Researcher: The target is a bacterial mannose-6-phosphate isomerase, possibly just one domain, and the site is a patch of strands and adjoining loops.

Target sequence: MKEKMKKSNFNEDIVKLAQKNDYFRRVLLTTELSQLVVMSIQPGEDIGEETHDGIDQILSIVSGAGAAMIEGVTSPVKAGSVVVVPAGTRHNFVNTGKEPLKLYTVYAPPDHKDDTVHRTKADALTDPNEQHEE

Starting nanobody, numbered sequentially: QVQLQESGGGLVQAGGSLRLSCKASGIIFSITMMTWYRQAPGKERELVALIFSGGEAGTVDSVKGRFTISRDNVQNTVYLEMNNLKPEDTAVYYCNAIERGEPDQYWGQGTQVTVSS

Predicted starting complex, target first:
Amino acid sequence: MKEKMKKSNFNEDIVKLAQKNDYFRRVLLTTELSQLVVMSIQPGEDIGEETHDGIDQILSIVSGAGAAMIEGVTSPVKAGSVVVVPAGTRHNFVNTGKEPLKLYTVYAPPDHKDDTVHRTKADALTDPNEQHEE
Amino acid sequence: QVQLQESGGGLVQAGGSLRLSCKASGIIFSITMMTWYRQAPGKERELVALIFSGGEAGTVDSVKGRFTISRDNVQNTVYLEMNNLKPEDTAVYYCNAIERGEPDQYWGQGTQVTVSS
Repeated sequence: MKEKMKKSNFNEDIVKLAQKNDYFRRVLLTTELSQLVVMSIQPGEDIGEETHDGIDQILSIVSGAGAAMIEGVTSPVKAGSVVVVPAGTRHNFVNTGKEPLKLYTVYAPPDHKDDTVHRTKADALTDPNEQHEE
Repeated sequence: QVQLQESGGGLVQAGGSLRLSCKASGIIFSITMMTWYRQAPGKERELVALIFSGGEAGTVDSVKGRFTISRDNVQNTVYLEMNNLKPEDTAVYYCNAIERGEPDQYWGQGTQVTVSS
């Protein structure tokens, strides 16, 4: 019975989960209308310039130092920063610090396949499931 | 050894222009993010602009439309074109380099920009 339902019952310490995550991208939970993901970005590494048609993204910085690049405006981000990227907005995020940039992000609706794990950015760039939008 | 040499600073009147350069050696420039920071007297060093090795670039809101960052991967040089300068732009400007995936950062010695009213 429970195996037929979506795994939407999630109540965790997201700061702790983001801090201990060392993967570039790890999907934690996917529901019909949203997706929770943790990321770890190495110094000088960016997530990649993207635009998500029909998908809002909320990104919260847990630790480290970085920059958000939103439609040509660059803003520093640090622990406690939240950035809201409305659908159709060109954006990127980069680690400008010495430590891994730890964050969690919510896509609404989901952007990645459920249970996606990318150990490195290189793995994300070569994942066939990421090469096709929908 | 990694060396970052800034140049092009100086004294300029408000509304004027300057072009800063930072020539890099001893790094793999083609995988290096280059950043300009500035530090005014008594203030923390702050981000001004950054540019990825592939050319994607950005500036902070306070200088957007006035400053432009660019790079020349043949000359291993990053530039900051500063137009319509204001007294609040007065600071020492530092170039910074981070090779992708490397924890170490490299800093130049800084170049003074002074904007008189």

Modeller: All structures and binding effects here come from computation rather than measurement. The binder's CDR2 lies against the target strands carrying M69, T74 and V94, while CDR3 meets the target loops around P43 and T96.

Researcher: In CDR1, M33 rests against target V94 and T96. What does M33L do?

Modeller: Predicted binding is improved, so this variant becomes the parent, the design that further edits build on. Leucine touches target G44 instead, and binder R100 gains contact with target E45. The shorter, branched side chain may let the loops settle differently.

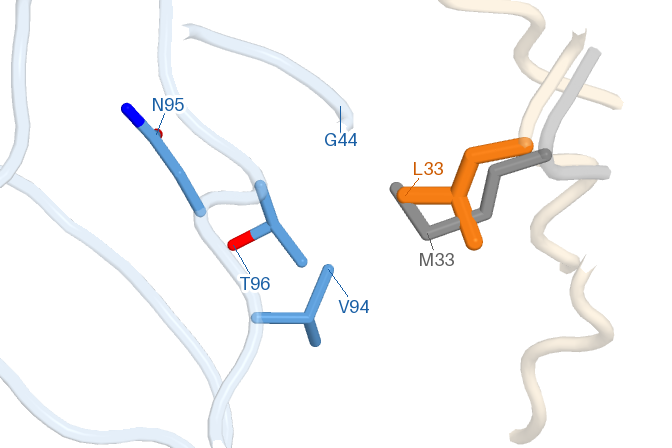
M33L, with the old side chain gray, the new one orange, and target G44, V94, N95 and T96 blue. Here and below, any dashes link polar atoms that lie close in one sampled model; some don't hold up in repeat predictions, and the text doesn't count them.

Researcher: And S30R, at a CDR1 position with no lasting target contact?

Modeller: Predicted affinity rises, and the edit is kept. Arginine finds no stable partner either, but binder T32 now hydrogen-bonds to the backbone of target G44, and binder L33 reaches target T96. The benefit seems indirect.

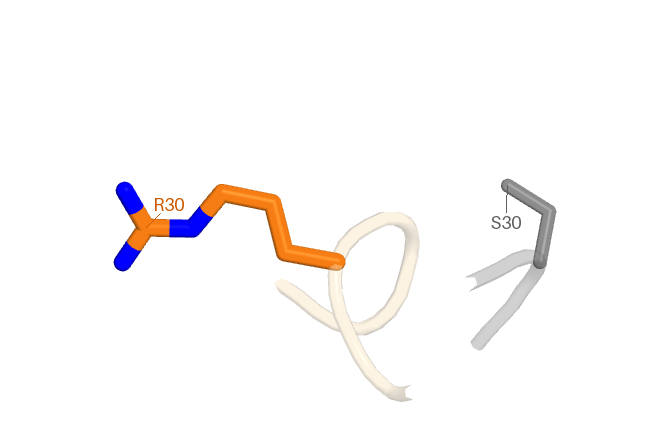
S30R, with the old binder overlaid on the new pose and no target residue near enough to draw.

Researcher: G101 in CDR3 shares a backbone hydrogen bond with target P43. What about G101Y?

Modeller: Predicted binding is weaker. The bond disappears, tyrosine only grazes target P43 and E45, and binder L33 leaves target G44. Glycine may permit a backbone shape that the bond requires.

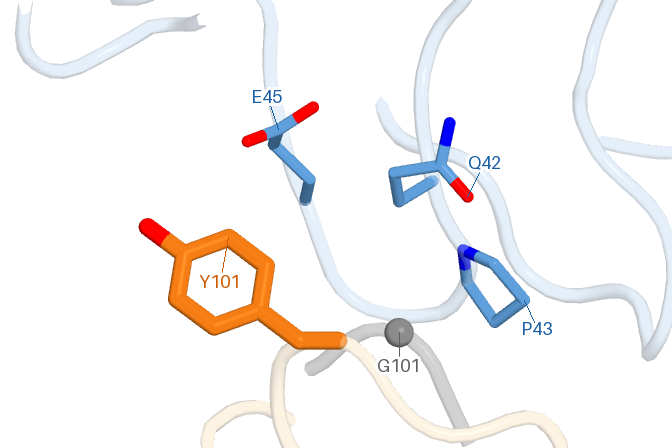
G101Y beside target Q42, P43 and E45.

Researcher: What if that glycine takes a smaller, charged replacement, G101D?

Modeller: Predicted affinity falls. Aspartate loses the bond and holds no target contact. Two very different side chains cost the same bond, which suggests that glycine's flexibility or small size matters.

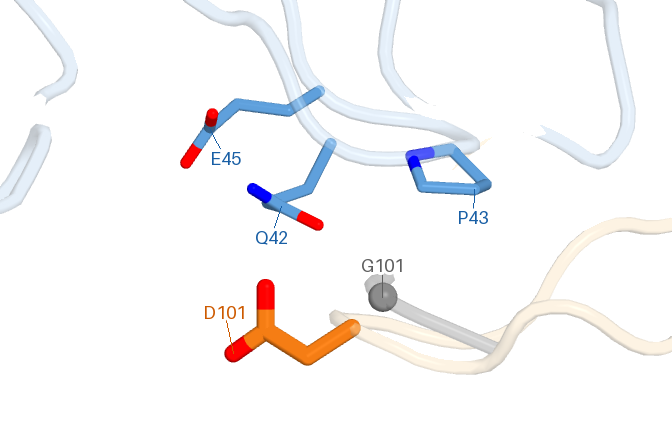
G101D with target Q42, P43 and E45.

Researcher: I98 in CDR3 sits against target P43, G44 and T96. How does I98R fare?

Modeller: It is predicted to destabilize the complex. Arginine still touches target P43 and G44 and hydrogen-bonds to the T96 and G97 backbone, but binder T32 and L33 lose their contacts with these loops. The new bonds apparently cannot repay that loss.

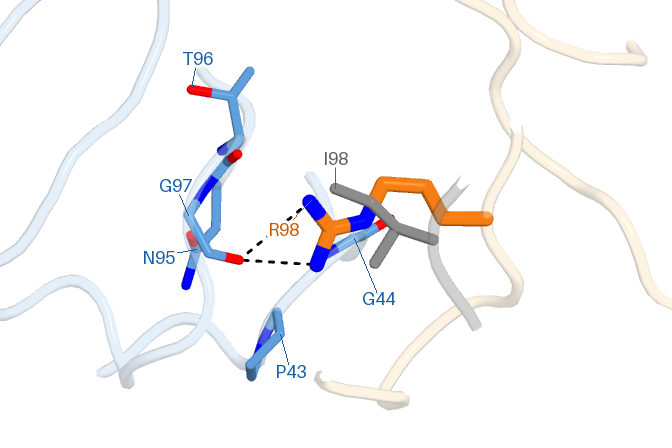
I98R among target P43, G44, T96 and G97.

Researcher: T59 in CDR2 pairs backbone to backbone with target T74. What follows from T59I?

Modeller: Predicted binding is essentially unchanged, and the parent keeps threonine. The pairing survives, with a further backbone hydrogen bond to target T74. This position probably works mainly through its main chain.

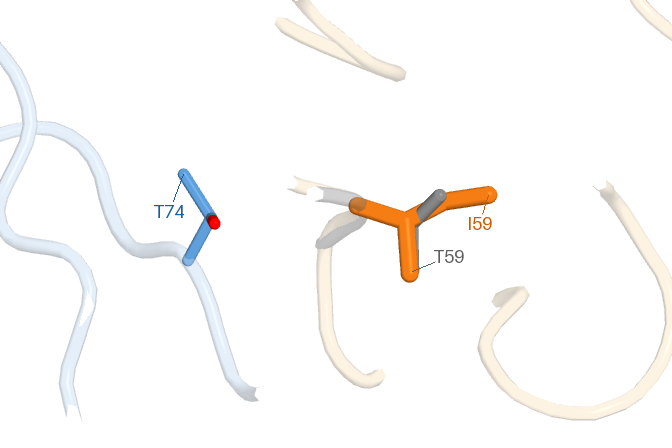
T59I next to target T74.

Researcher: L50 in CDR2 leans on target M69 and T74. What happens with L50F?

Modeller: Predicted affinity falls sharply. The ring also reaches target A67, V94 and T96, and the binder framework gains contacts. However, binder F52 and E56 both lose target M69, and E56 loses target E49. The extra bulk may lever the rest of CDR2 out of place.

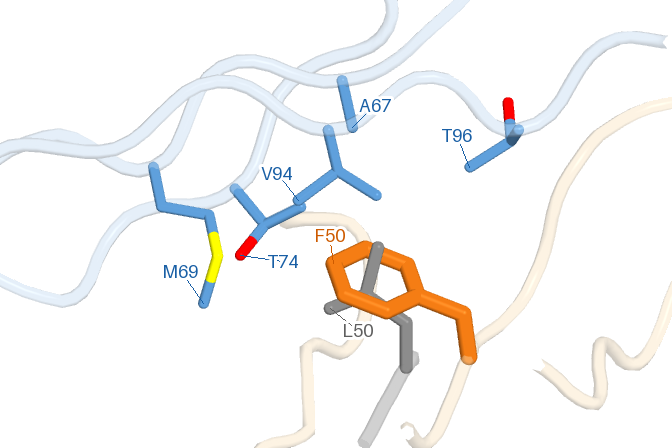
L50F against target A67, M69, T74, V94 and T96.

Researcher: And I98P, replacing the isoleucine that bridges target P43, G44 and T96?

Modeller: Predicted binding is much weaker. Proline retains only target G44, binder T32 loses its hydrogen bond, and binder L33 leaves target T96. Proline probably cannot span both loops and may distort the backbone.

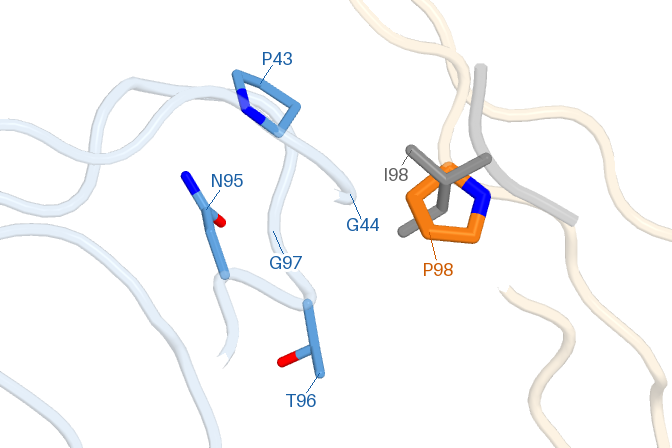
I98P with target P43, G44, T96 and G97.

Researcher: Consider T32S/F52L/E102S. Binder T32 bonds to the target G44 backbone, F52 in CDR2 covers target D46, M69 and V94, and E102 in CDR3 brushes target P43.

Modeller: Predicted binding is stronger, and all three edits enter the parent. S32 loses the bond, L52 keeps target D46 and V94, and S102 still brushes target P43. Binder L50 gains target V94, perhaps because its smaller neighbour leaves room, but no single edit can be credited.

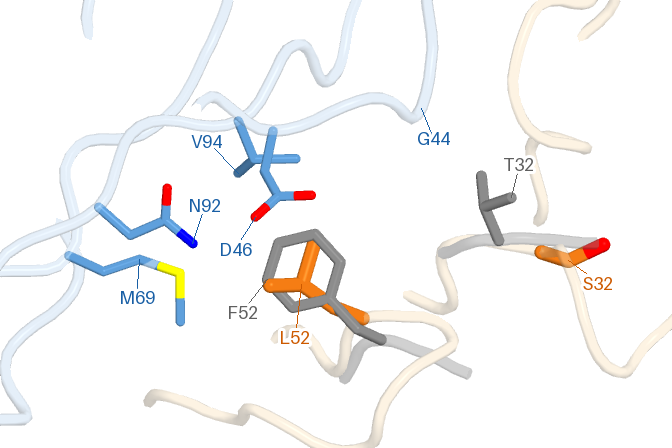
F52L and T32S near target G44, D46, M69 and V94.

Researcher: What about L50F/E99D/S102R? Binder L50 now touches target M69, T74 and V94, while both CDR3 residues skim target P43.

Modeller: Predicted binding is reduced. D99 and R102 have no lasting contacts. Phenylalanine spreads onto target A67 and T96, while binder E56 loses packing and binder T59 loses its pairing with target T74. Crowding is plausible again, though the other edits may contribute.

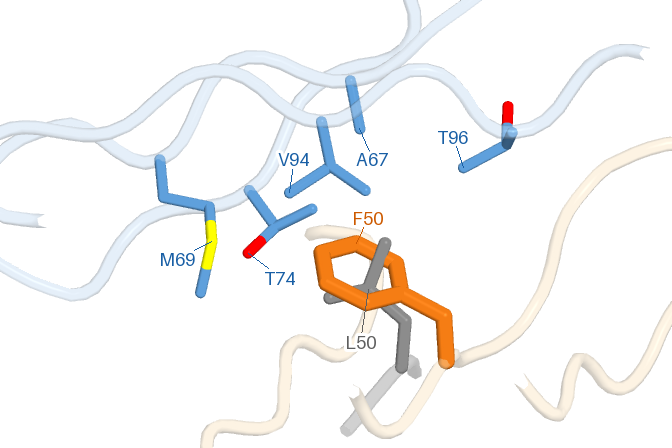
L50F amid target A67, M69, T74, V94 and T96.

Researcher: Binder L52 contacts target D46 and V94. What does L52W do?

Modeller: It is predicted to destabilize the complex greatly. Tryptophan lies along target G44, E45 and D46, hydrogen-bonding to D46, but neither it nor binder L50 touches target V94. The large ring seems to give up valuable hydrophobic packing.

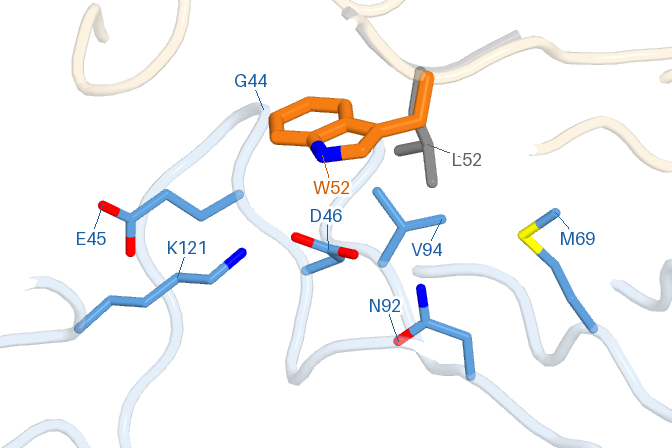
L52W with target G44, E45, D46 and V94.

Researcher: In this parent, binder I98 still meets target P43, G44 and T96. How does I98R behave here?

Modeller: Predicted affinity falls again. Arginine bonds to the target T96 and G97 backbone and reaches target K98, while binder Q105 loses its hold on T96 and K98. In both backgrounds, arginine appears to gain contacts at its neighbours' expense.

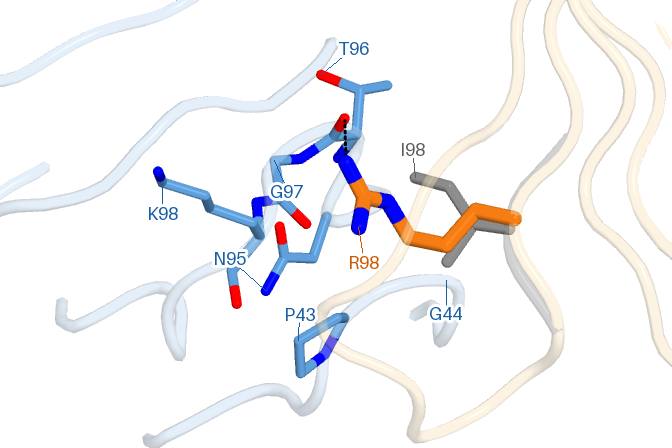
I98R beside target P43, G44, T96, G97 and K98.

Researcher: And L52Y/G58K/I98T? Binder L52 rests on target D46 and V94, G58 in CDR2 grazes target M69 and T74, and binder I98 bridges the two loops.

Modeller: Predicted binding is greatly reduced. The variant cannot be placed reliably on the target, so contacts offer no explanation.

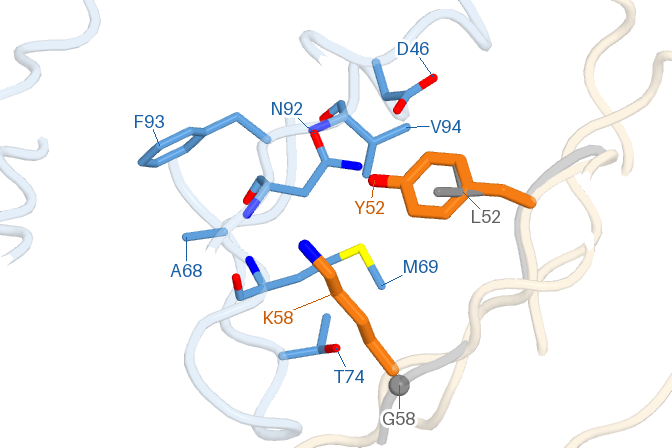
L52Y and G58K overlaid on the parent's pose, with target D46, M69, T74 and V94.

Researcher: L50Q/E56S/G58R changes that glycine too, plus the leucine on target M69, T74 and V94. Binder E56 touches target E49 and M69 and hydrogen-bonds to target N92, close to the like charges of D46 and E49.

Modeller: Predicted affinity falls steeply, again without a trustworthy pose. Lost hydrophobic packing might outweigh any relief of charge repulsion, but the edits cannot be separated.

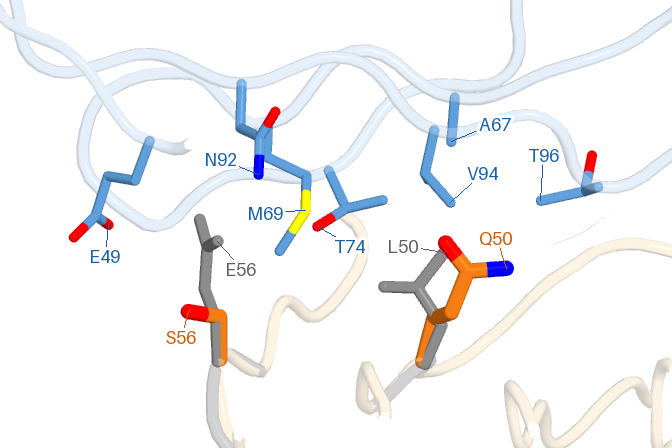
L50Q and E56S superposed on the parent's pose, with target E49, M69, T74, N92 and V94.

Researcher: What about G58S alone, where glycine lightly touches target M69 and T74?

Modeller: Predicted binding is about the same, so glycine stays. Serine nestles against target M69, G72, V73 and T74, and binder T59 adds a backbone bond to target G72. Binder L50 loses target T74, however, so gains and losses may cancel.

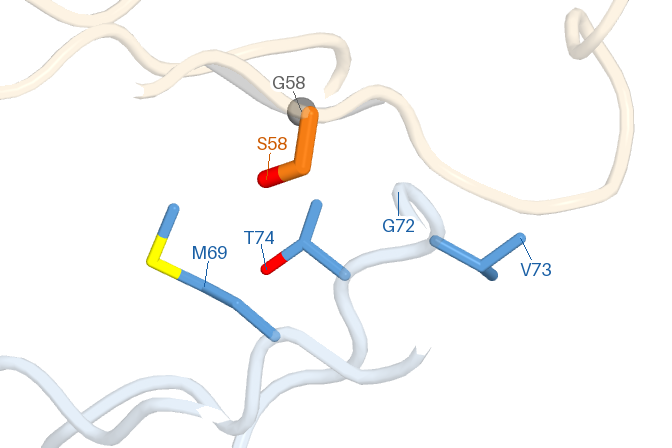
G58S against target M69, G72, V73 and T74.

Researcher: R100 in CDR3 lies against target E45. What does R100K change?

Modeller: Predicted affinity holds roughly level, and the parent keeps arginine. Lysine makes the same contact, and either positive charge should suit the glutamate.

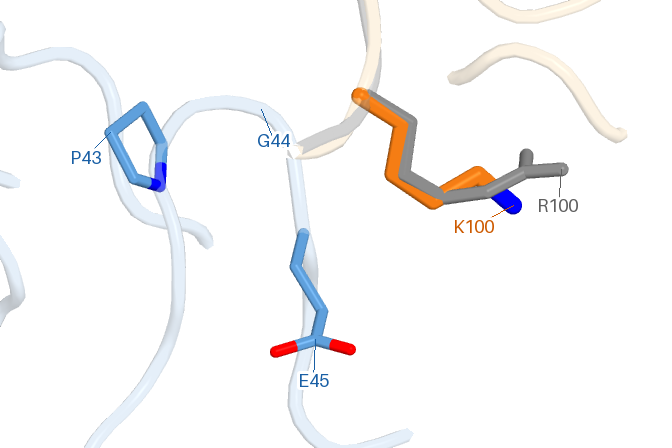
R100K near target P43, G44 and E45.

Researcher: And R100F, at that same contact with target E45?

Modeller: Predicted binding is weaker. The ring still touches target E45 but carries no charge. Taken with lysine, this suggests that the positive charge is useful.

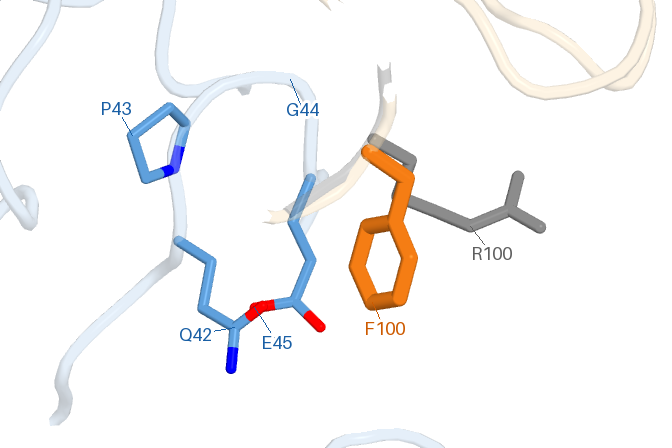
R100F alongside target Q42, P43, G44 and E45.

Researcher: What happens with L50S, shrinking the leucine on target M69, T74 and V94?

Modeller: The edit is predicted to destabilize the complex severely. Serine hardly reaches target M69. Nearby binder residues pick up contacts with target M69 and T74, but apparently cannot replace leucine's hydrophobic cover.

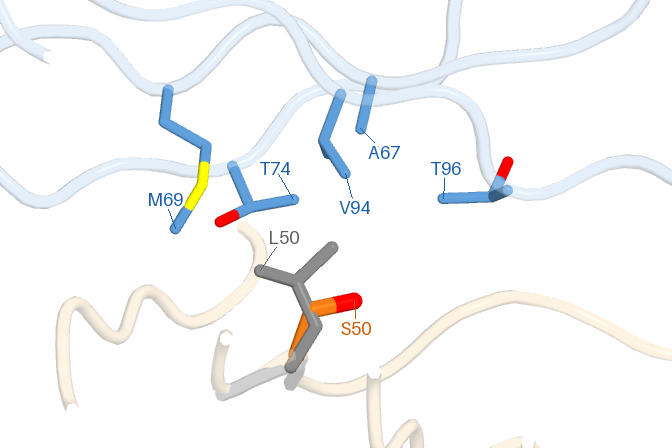
L50S with target A67, M69, T74, V94 and T96.

Researcher: Which design is best overall?

Modeller: The one carrying S30R/T32S/M33L/F52L/E102S. Its predicted binding is much stronger than the starting nanobody's, and its interface is modelled with confidence.

Final sequence: QVQLQESGGGLVQAGGSLRLSCKASGIIFRISLMTWYRQAPGKERELVALILSGGEAGTVDSVKGRFTISRDNVQNTVYLEMNNLKPEDTAVYYCNAIERGSPDQYWGQGTQVTVSS

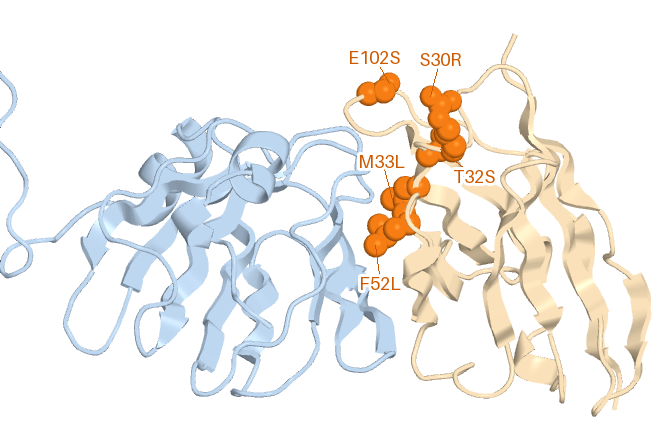
The final complex, with the target pale blue, the binder pale orange and the changed side chains as orange spheres.

Researcher: So what does this target want from a binder?

Modeller: The predictions favor medium-sized aliphatic side chains: binder L50 and L52 over the target patch around M69 and V94, and binder L33 and I98 between target G44 and T96. They also favor a positive residue at binder position 100 facing target E45, glycine at 101 for the backbone bond to target P43, and arginine at 30, seemingly for indirect reasons. Binder position 59 pairs with target T74 as either threonine or isoleucine, and binder position 58 tolerates serine.

They argue against enlarging or shrinking binder L50, tryptophan at 52, and arginine or proline at 98. New contacts tend to bring no predicted gain when they displace those the neighbouring residues already make.